User: The target is the quinol monooxygenase YgiN from Nocardioidaceae.

Target sequence: MINVTAAITVKPGQGPALEAAFAAARPDTLQEPGCLRYDLQRVRRSDDRYLVLETWASPAALKEHGSTERFADFGKALSEIVAGAPDVTVYEPVGEQVALG

Starting minibinder: SRAQEILERLAEDFFRRGDEAKRAGDEALMRRVVEETGREVARAAEGGSQILQILSRAISRLLEQAERGEISPRSLVDQTIQWFLFFLYV

The predicted pose of the binder on its target:
């Protein structure tokens, strides 16, 4: 299992735009083979800081996600509203993991 | 896809060259690596890929900020890495 986090800060007033863009992409992303989690979080008491939480069954599933037209459309929408480069981290599991689904 | 394969190859090359420049503490090299990568991405984007076109514009904006002294050469490299990671994985 591969976890990904993307910390995103948006330009002033662009929180609703990020939320709408993510909501539009989420249902079909969850149907991609190997997608186990694709969620958006807003930092508490913030109107402009967000975290995307992704879990993919394999590196191959994550690679396939990056090849979709939906991924490209989401990336285009976000590039216009973010305040700077997102902070993206890709993780490997360490030790036992709790099964959440 | 062909564009995803190109993105992966450009990212691997940039991560290597960017890390070398950072380890050397060589600010001129940091700028040059990003400039060269920006030209390579822009050239690859001529094939019509939206992702590569968007990445090319993001890199160009970073280079302009660095030229104006708004971000350091190290930040220029680090933020370019983050745009590659975003389009690879998010």
């Amino acid at each position: 299992m591969i976890n990904v986090t993307a910390a995103i800060t948006v330009k002033p007033g662009q929180g609703p735009a990020l939320e709408a863009a993510f909501a539009a992409a989420r249902p079909d992303t969850l149907q991609e083979p190997g997608c186990l989690r694709y969620d958006l979080q807003r930092v508490r008491r913030s109107d402009d800081r967000y975290l995307v939480l992704e879990t993919w069954a394999s590196p191959a599933a994550l690679k396939e996600h990056g090849s979709t037209e939906r991924f490209a459309d989401f990336g285009k929408a976000l590039s216009e509203i973010v305040a700077g480069a997102p902070d993206v981290t890709v993780y490997e599991p360490v030790g036992e993991q709790v099964a959440l689904g | 896809s062909r564009a995803q394969e190109i993105l992966e190859r450009l990212a691997e090359d940039f991560f290597r060259r960017g890390d070398e420049a950072k380890r050397a503490g060589d600010e001129a090299l940091m700028r040059r690596v990003v400039e060269e990568t920006g030209r390579e991405v822009a050239r690859a984007a001529e094939g019509g890929s939206q992702i590569l076109q968007i990445l090319s514009r993001a890199i160009s904006r970073l280079l302009e900020q660095a030229e104006r002294g708004e971000i350091s050469p190290r930040s220029l490299v680090d933020q370019t890495i983050q745009w590659f990671l975003f389009f690879l994985y998010v």

Where does the binder sit?

Expert: It lies against a helical stretch of the target, from Leu62 to Ser79, the loop that follows, and strand residues including Ala6 and Val88. All structures and outcomes here are computed, not measured, and may be mistaken.

User: The first step swaps binder Glu8 to Tyr, Arg61 to Trp and Gln82 to Thr. What happens?

Expert: On the target, Glu8 forms a salt bridge with Lys63, Arg61 grazes Ser79, and Gln82 rests on Asp87 while hydrogen bonding to the Val88 backbone. The variant ranks far lower than the start. It has no reliable pose, and no single swap can be blamed.

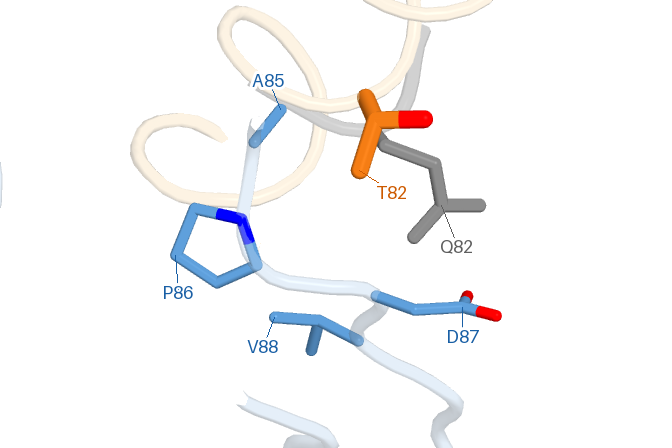
Gln82 to Thr near target Asp87 and Val88, with the old side chain gray, the new one orange and target residues blue. Here and below, any dashes link polar atoms that lie close in one sampled model; some don't hold up in repeat predictions, and the text doesn't count them.

User: What about Trp83 to Gln?

Expert: Trp83, in the binder's fourth helix, covers target Ser79, Val82, Ala85 and Pro86. Predicted affinity decreases sharply. No dependable pose emerges, perhaps because glutamine cannot replace a broad ring on this mostly nonpolar patch.

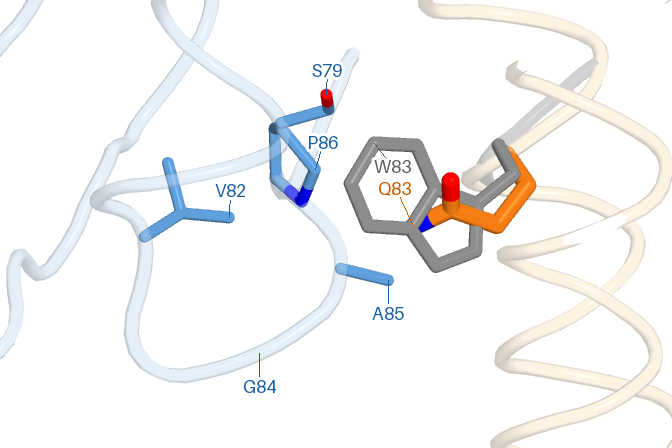
Trp83 to Gln, overlaid on the earlier pose, with target Ser79, Val82, Ala85 and Pro86.

User: And Arg61 to Tyr with Leu88 to Asn?

Expert: Arg61 brushes target Ser79, and Leu88 skims target Gly66 and Phe71. The pair is predicted to be harmful. The binder's placement becomes uncertain, and those light contacts do not explain why.

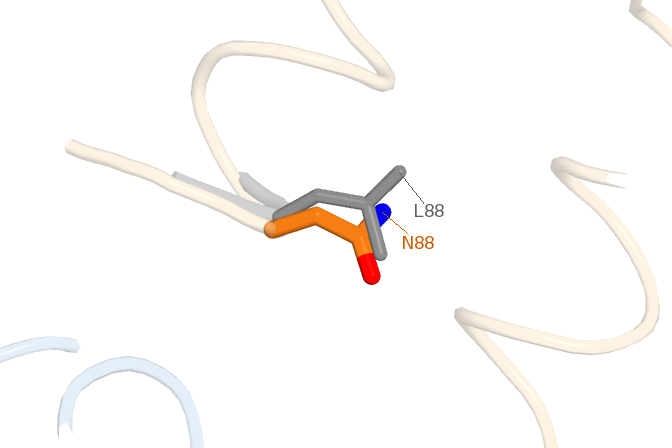
Leu88 to Asn, with no target residue close enough to draw.

User: Gln50 to Arg with Phe86 to Thr?

Expert: Gln50, in the third helix, just reaches target Asp73 and Lys76, while Phe86 lies against target Gly75, Leu78, Pro86 and Val88. This design ranks far higher and becomes the incumbent, the base for further swaps. Arg50 forms salt bridges with target Glu69 and Asp73 and leans on Ala72; Thr86 keeps only target Pro86. Charge pairing is a plausible cause, though the swaps are not tested apart.

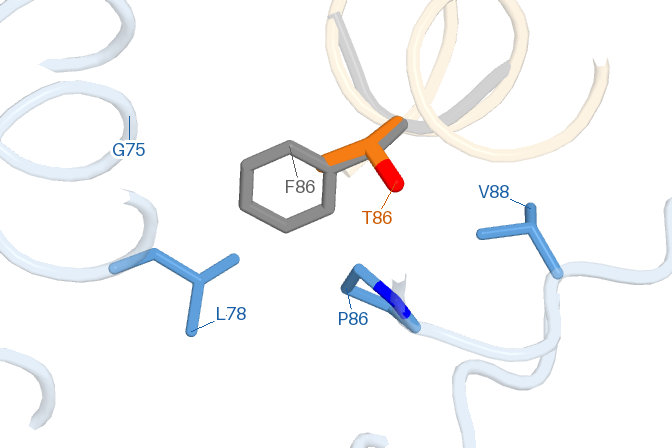
Phe86 to Thr beside target Gly75, Leu78, Pro86 and Val88.

User: How about Ile54 to Leu, Phe87 to Leu and Tyr89 to Ile?

Expert: Ile54 touches target Lys76, Phe87 target Gly75, and Tyr89 target Leu62 and Val90. Together the swaps are predicted to destabilize the complex greatly. Losing aromatic surface may matter, but there is no trustworthy pose to check.

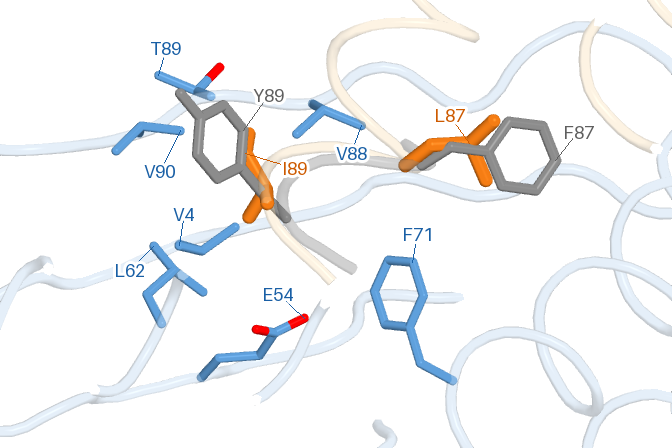
Tyr89 to Ile and Phe87 to Leu, overlaid on the earlier pose, near target Leu62, Phe71 and Val90.

User: Ile51 to Met?

Expert: Ile51 sits against target Phe71 and Ala72. The swap underperforms in silico. Met51 only grazes target Gly66 and Ala72, and binder Arg50 slips off Ala72, suggesting that the longer, flexible chain fits less snugly.

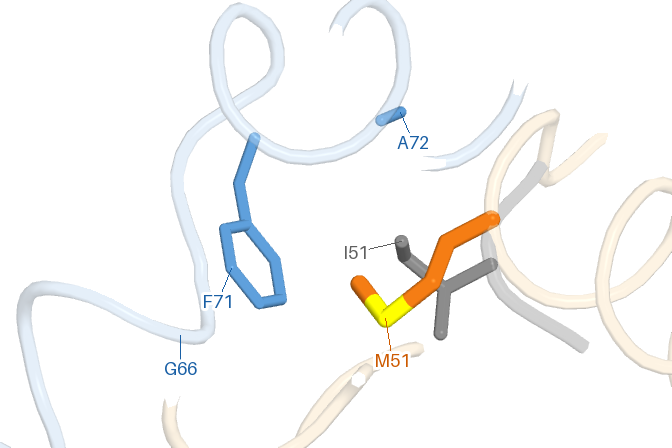
Ile51 to Met near target Gly66, Phe71 and Ala72.

User: What does Arg61 to Ala do?

Expert: In the incumbent, Arg61 hydrogen bonds to the backbone of target Ser79. Predicted affinity decreases. Alanine makes no lasting contact, presumably because it lacks both the reach and a side-chain donor.

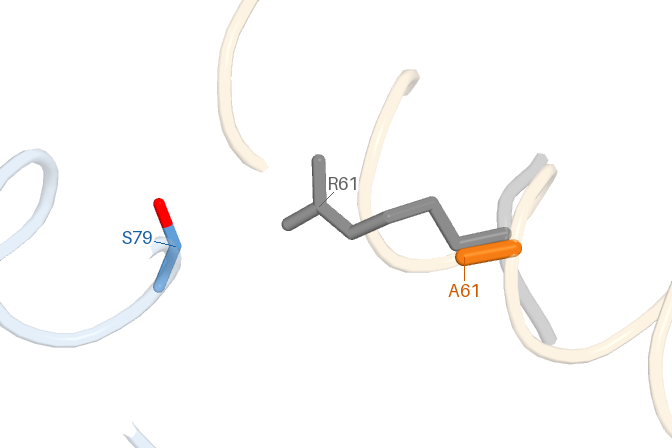
Arg61 to Ala beside target Ser79.

User: Ile54 to Leu with Leu88 to Ser?

Expert: Ile54 rests on target Lys76, and Leu88 brushes target Leu62 and Phe71. This step ranks lower. Leu54 keeps its contact, while Ser88 has no steady partner. Elsewhere, hydrogen bonds are both gained and lost, so the cause is unclear.

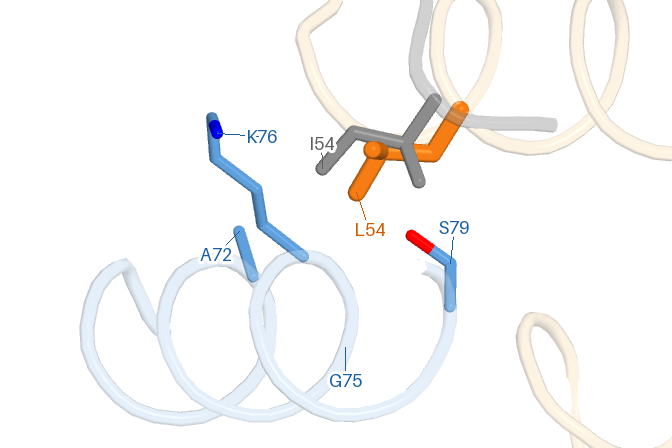
Ile54 to Leu near target Ala72, Gly75, Lys76 and Ser79.

User: And Gln82 to Asp?

Expert: Gln82 lies against target Asp87 and bonds to the Val88 backbone. The swap is predicted to be harmful. Asp82 keeps that hydrogen bond and touches target Pro86, but its negative charge sits near Asp87, which probably repels it.

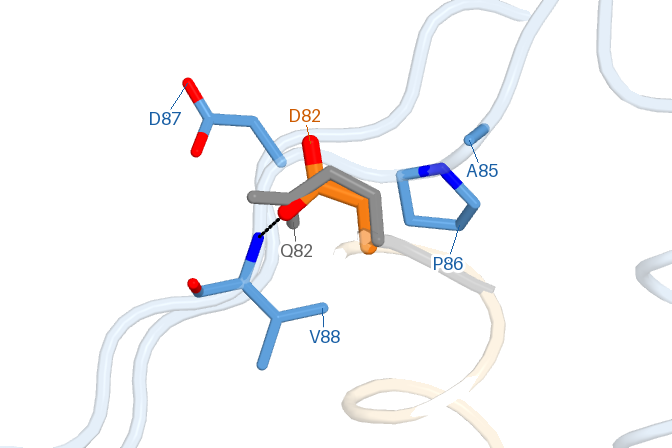
Gln82 to Asp beside target Pro86, Asp87 and Val88.

User: Arg50 to His?

Expert: Arg50 pairs with target Glu69 and Asp73 and touches Ala72. Predicted affinity decreases steeply. His50 holds no steady contact; being shorter and mostly neutral, it probably cannot engage this acidic patch.

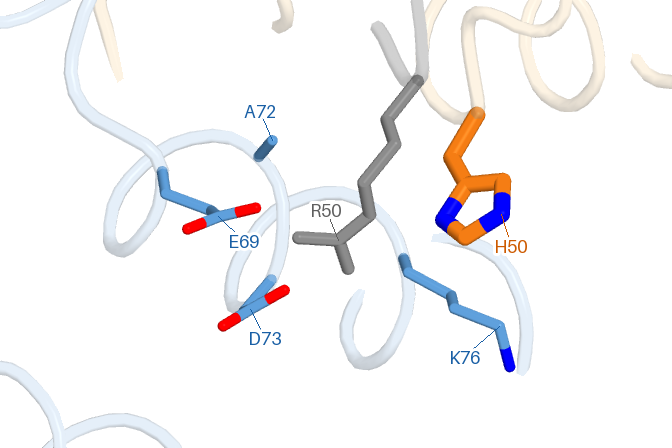
Arg50 to His near target Glu69, Ala72 and Asp73.

User: What about the binder's Val90 to Phe?

Expert: This terminal residue touches target Ala6 and Val88, and its backbone hydrogen bonds to target Tyr38 and His65. The variant outperforms the incumbent in silico and replaces it. Phe90 loses the Tyr38 bond but adds target Ile8, Val52, Phe71, Phe74 and Leu78. The ring seems to fill a hydrophobic pocket that valine leaves partly empty.

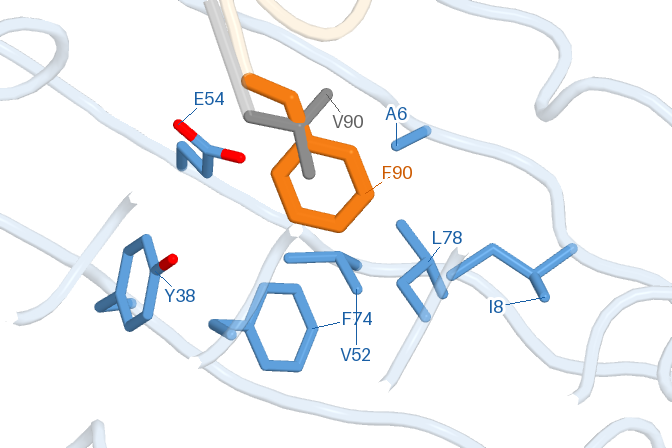
Val90 to Phe among target Ala6, Ile8, Val52, Phe74 and Leu78.

User: Phe90 to Lys?

Expert: Phe90 occupies that pocket between the target's strands and helical stretch. Lysine is predicted to be very harmful. It merely grazes the target's own Val90, and binder Leu85 and Tyr89 lose contacts too. Burying a charge there is likely too costly.

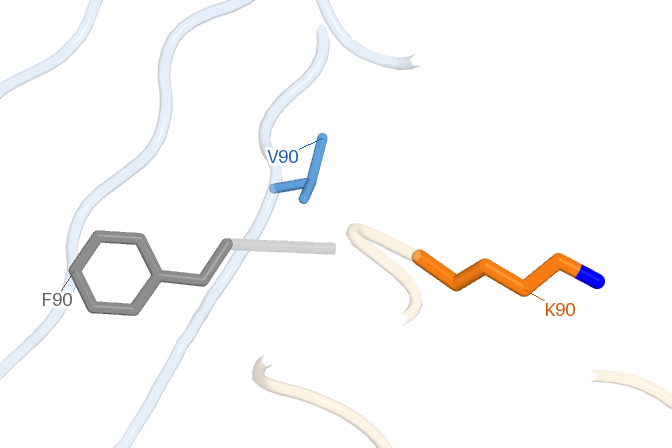
Phe90 to Lys near target Val90, with the old binder overlaid on the new pose.

User: Thr86 to Met with Phe90 to Leu?

Expert: Thr86 lightly touches target Phe71, Leu78, Pro86 and Val88, while Phe90 fills the pocket. The pair ranks far lower. Met86 settles on target Gly75, Leu78 and Pro86, but Leu90's packing is limited to target Ala6, Val52 and Phe74. An underfilled pocket may be responsible, though neither swap is isolated.

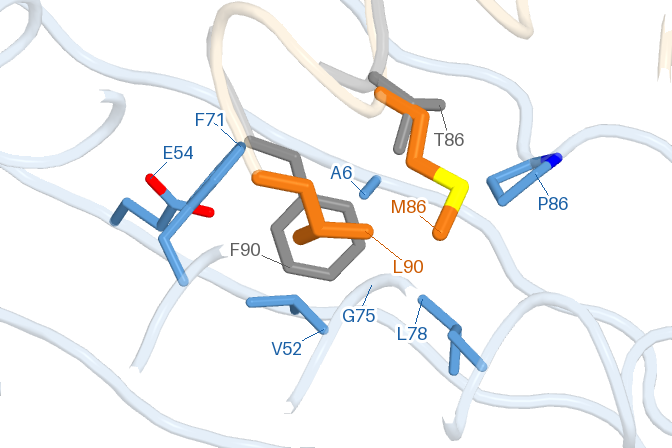
Phe90 to Leu and Thr86 to Met near target Ala6, Val52, Gly75 and Leu78.

User: How do Gln4 to Met, Leu85 to Val and Thr86 to Phe fare?

Expert: Gln4, in the first helix, skims target Lys63, Gly66 and Ser67. Leu85 rests on target Val88, and Thr86 has the same light contacts as before. Predicted affinity increases, and all three swaps are carried forward. Met4 and Val85 keep their predecessors' partners, while the restored Phe86 spreads over target Phe71, Phe74, Gly75, Leu78, Pro86 and Val88. That nonpolar packing may contribute, but the gain belongs to the set.

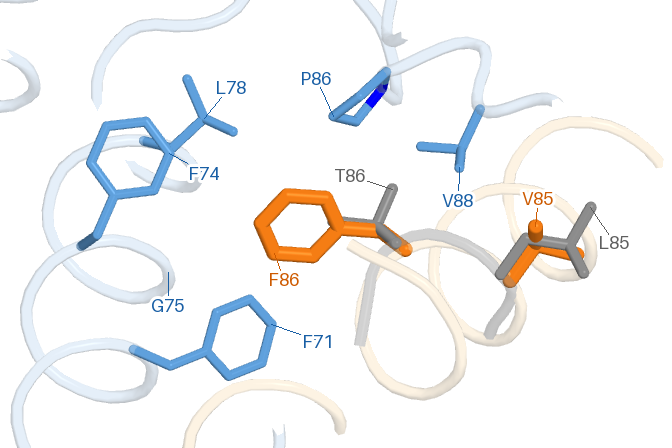
Thr86 to Phe and Leu85 to Val near target Phe71, Phe74, Leu78 and Val88.

User: Leu29 to Glu, Ile81 to Arg and Phe90 to Val?

Expert: Leu29 and Ile81 have no steady target partners, whereas Phe90 now meets target Ala6, Tyr38, Val52, Glu54, Phe71 and Phe74. This step is predicted to destabilize the complex strongly. The new charged residues find no partners either, and the valine reaches only target Phe71 and Val88. Either the emptier pocket or strain within the binder could matter.

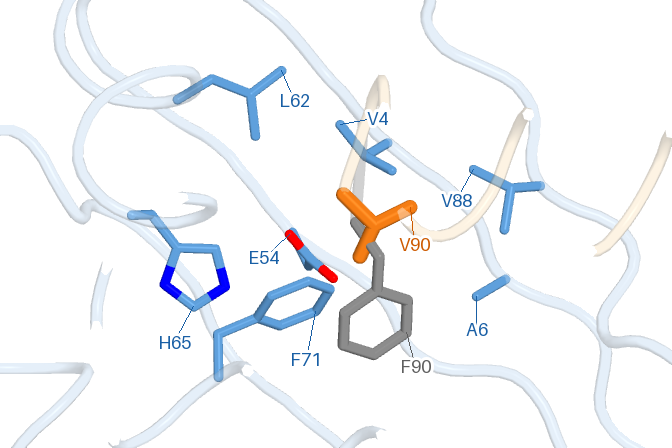
Phe90 to Val near target Ala6, Leu62, Phe71 and Val88.

User: And Phe90 to Val alone?

Expert: Phe90 has those same pocket contacts, plus its backbone bond to target His65. The swap underperforms by a wide margin in silico. Valine keeps the bond and touches target Phe71 and Val88, so losing the ring's packing appears sufficient for a large drop.

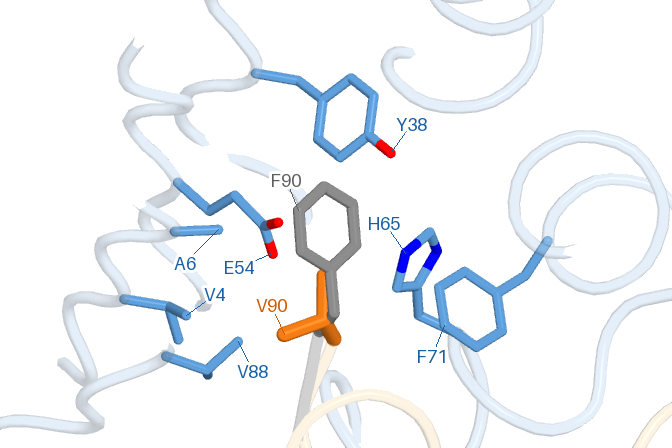
Phe90 to Val near target Tyr38, His65, Phe71 and Val88.

User: Val85 to Ile?

Expert: Val85 leans on target Val88. The swap is predicted to be harmless, ranking about level, and the incumbent stays. Isoleucine makes the same contact, so its extra carbon apparently adds little.

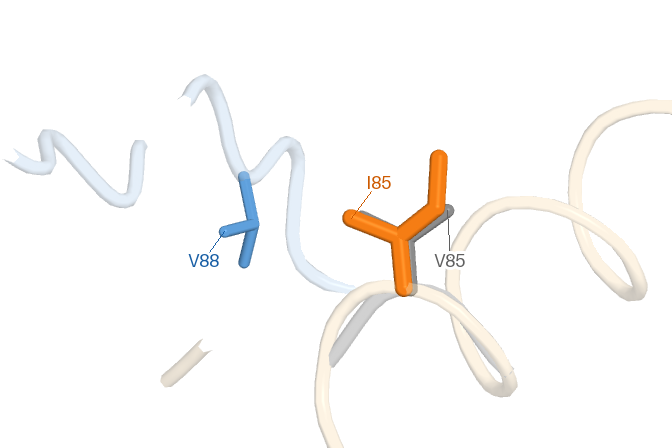
Val85 to Ile beside target Val88.

User: What about Ile51 to Asn?

Expert: Ile51 now rests on target Ala72. The swap is predicted to be helpful and gives a new incumbent. Asn51 hydrogen bonds to the backbone of target Gly66 and lies against Phe71. Its amide offers a bond that isoleucine and methionine side chains cannot, which may explain the gain.

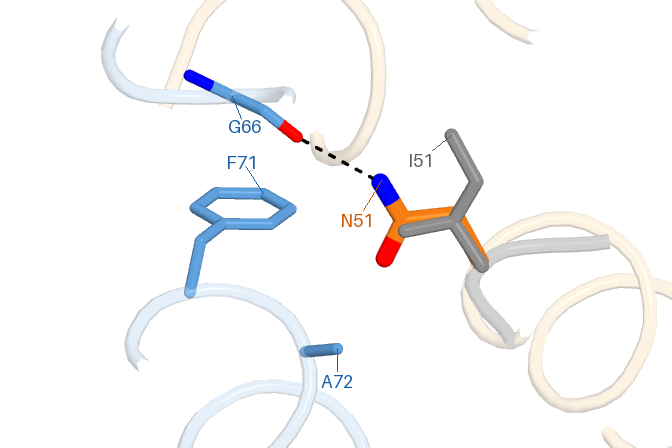
Ile51 to Asn near target Gly66, Phe71 and Ala72.

User: Trp83 to Phe?

Expert: Trp83 still spans target Ser79, Val82, Ala85 and Pro86. The variant ranks far lower. Phe83 retains only Ala85 and Pro86, suggesting that this patch needs tryptophan's larger ring system.

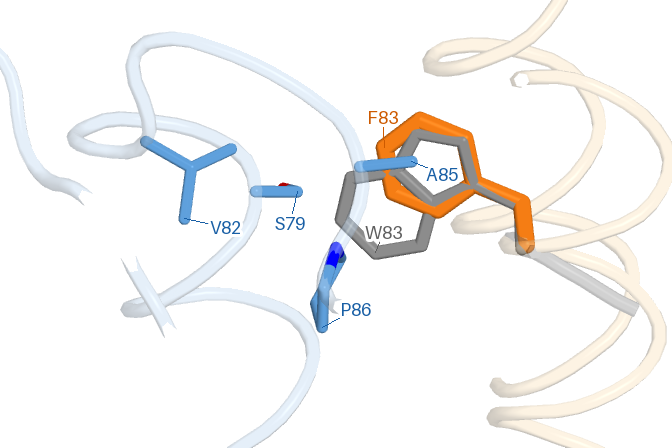
Trp83 to Phe beside target Ser79, Val82, Ala85 and Pro86.

User: Which design ranks highest overall?

Expert: The incumbent from the Ile51 to Asn step, which ranks far above the start. It carries Met4, Arg50, Asn51, Val85 and Phe90, with the original Phe86 restored.

Its sequence: SRAMEILERLAEDFFRRGDEAKRAGDEALMRRVVEETGREVARAAEGGSRNLQILSRAISRLLEQAERGEISPRSLVDQTIQWFVFFLYF

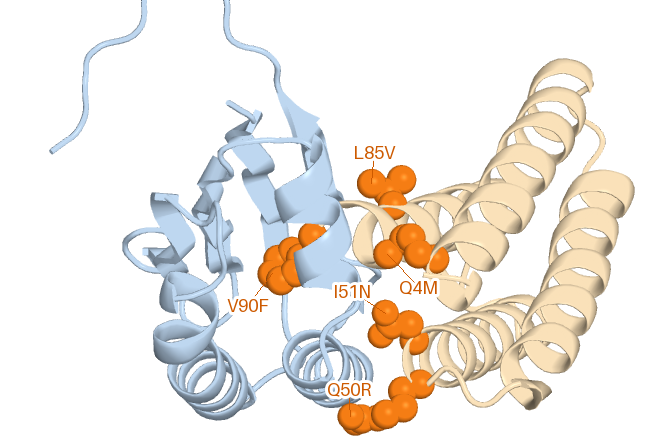
The final complex, with the target pale blue, the binder pale orange and side chains that differ from the start as orange spheres.

User: What does this target want from a binder?

Expert: The predictions favor phenylalanine at binder position 90 to fill the hydrophobic pocket, tryptophan at 83 to cover target Ser79 and the adjoining loop, and arginine at 50 to pair with target Glu69 and Asp73. Around these, they favor hydrogen bonds to the target's backbone from Asn51 and Arg61, and neutral glutamine at 82. Phenylalanine at 86 packs broadly, though its benefit is never isolated, and valine or isoleucine serves equally at 85.

They disfavor smaller or charged side chains at binder position 90, smaller ones at 83, histidine at 50, methionine at 51, alanine at 61, and a negative charge at 82, next to the target's Asp87.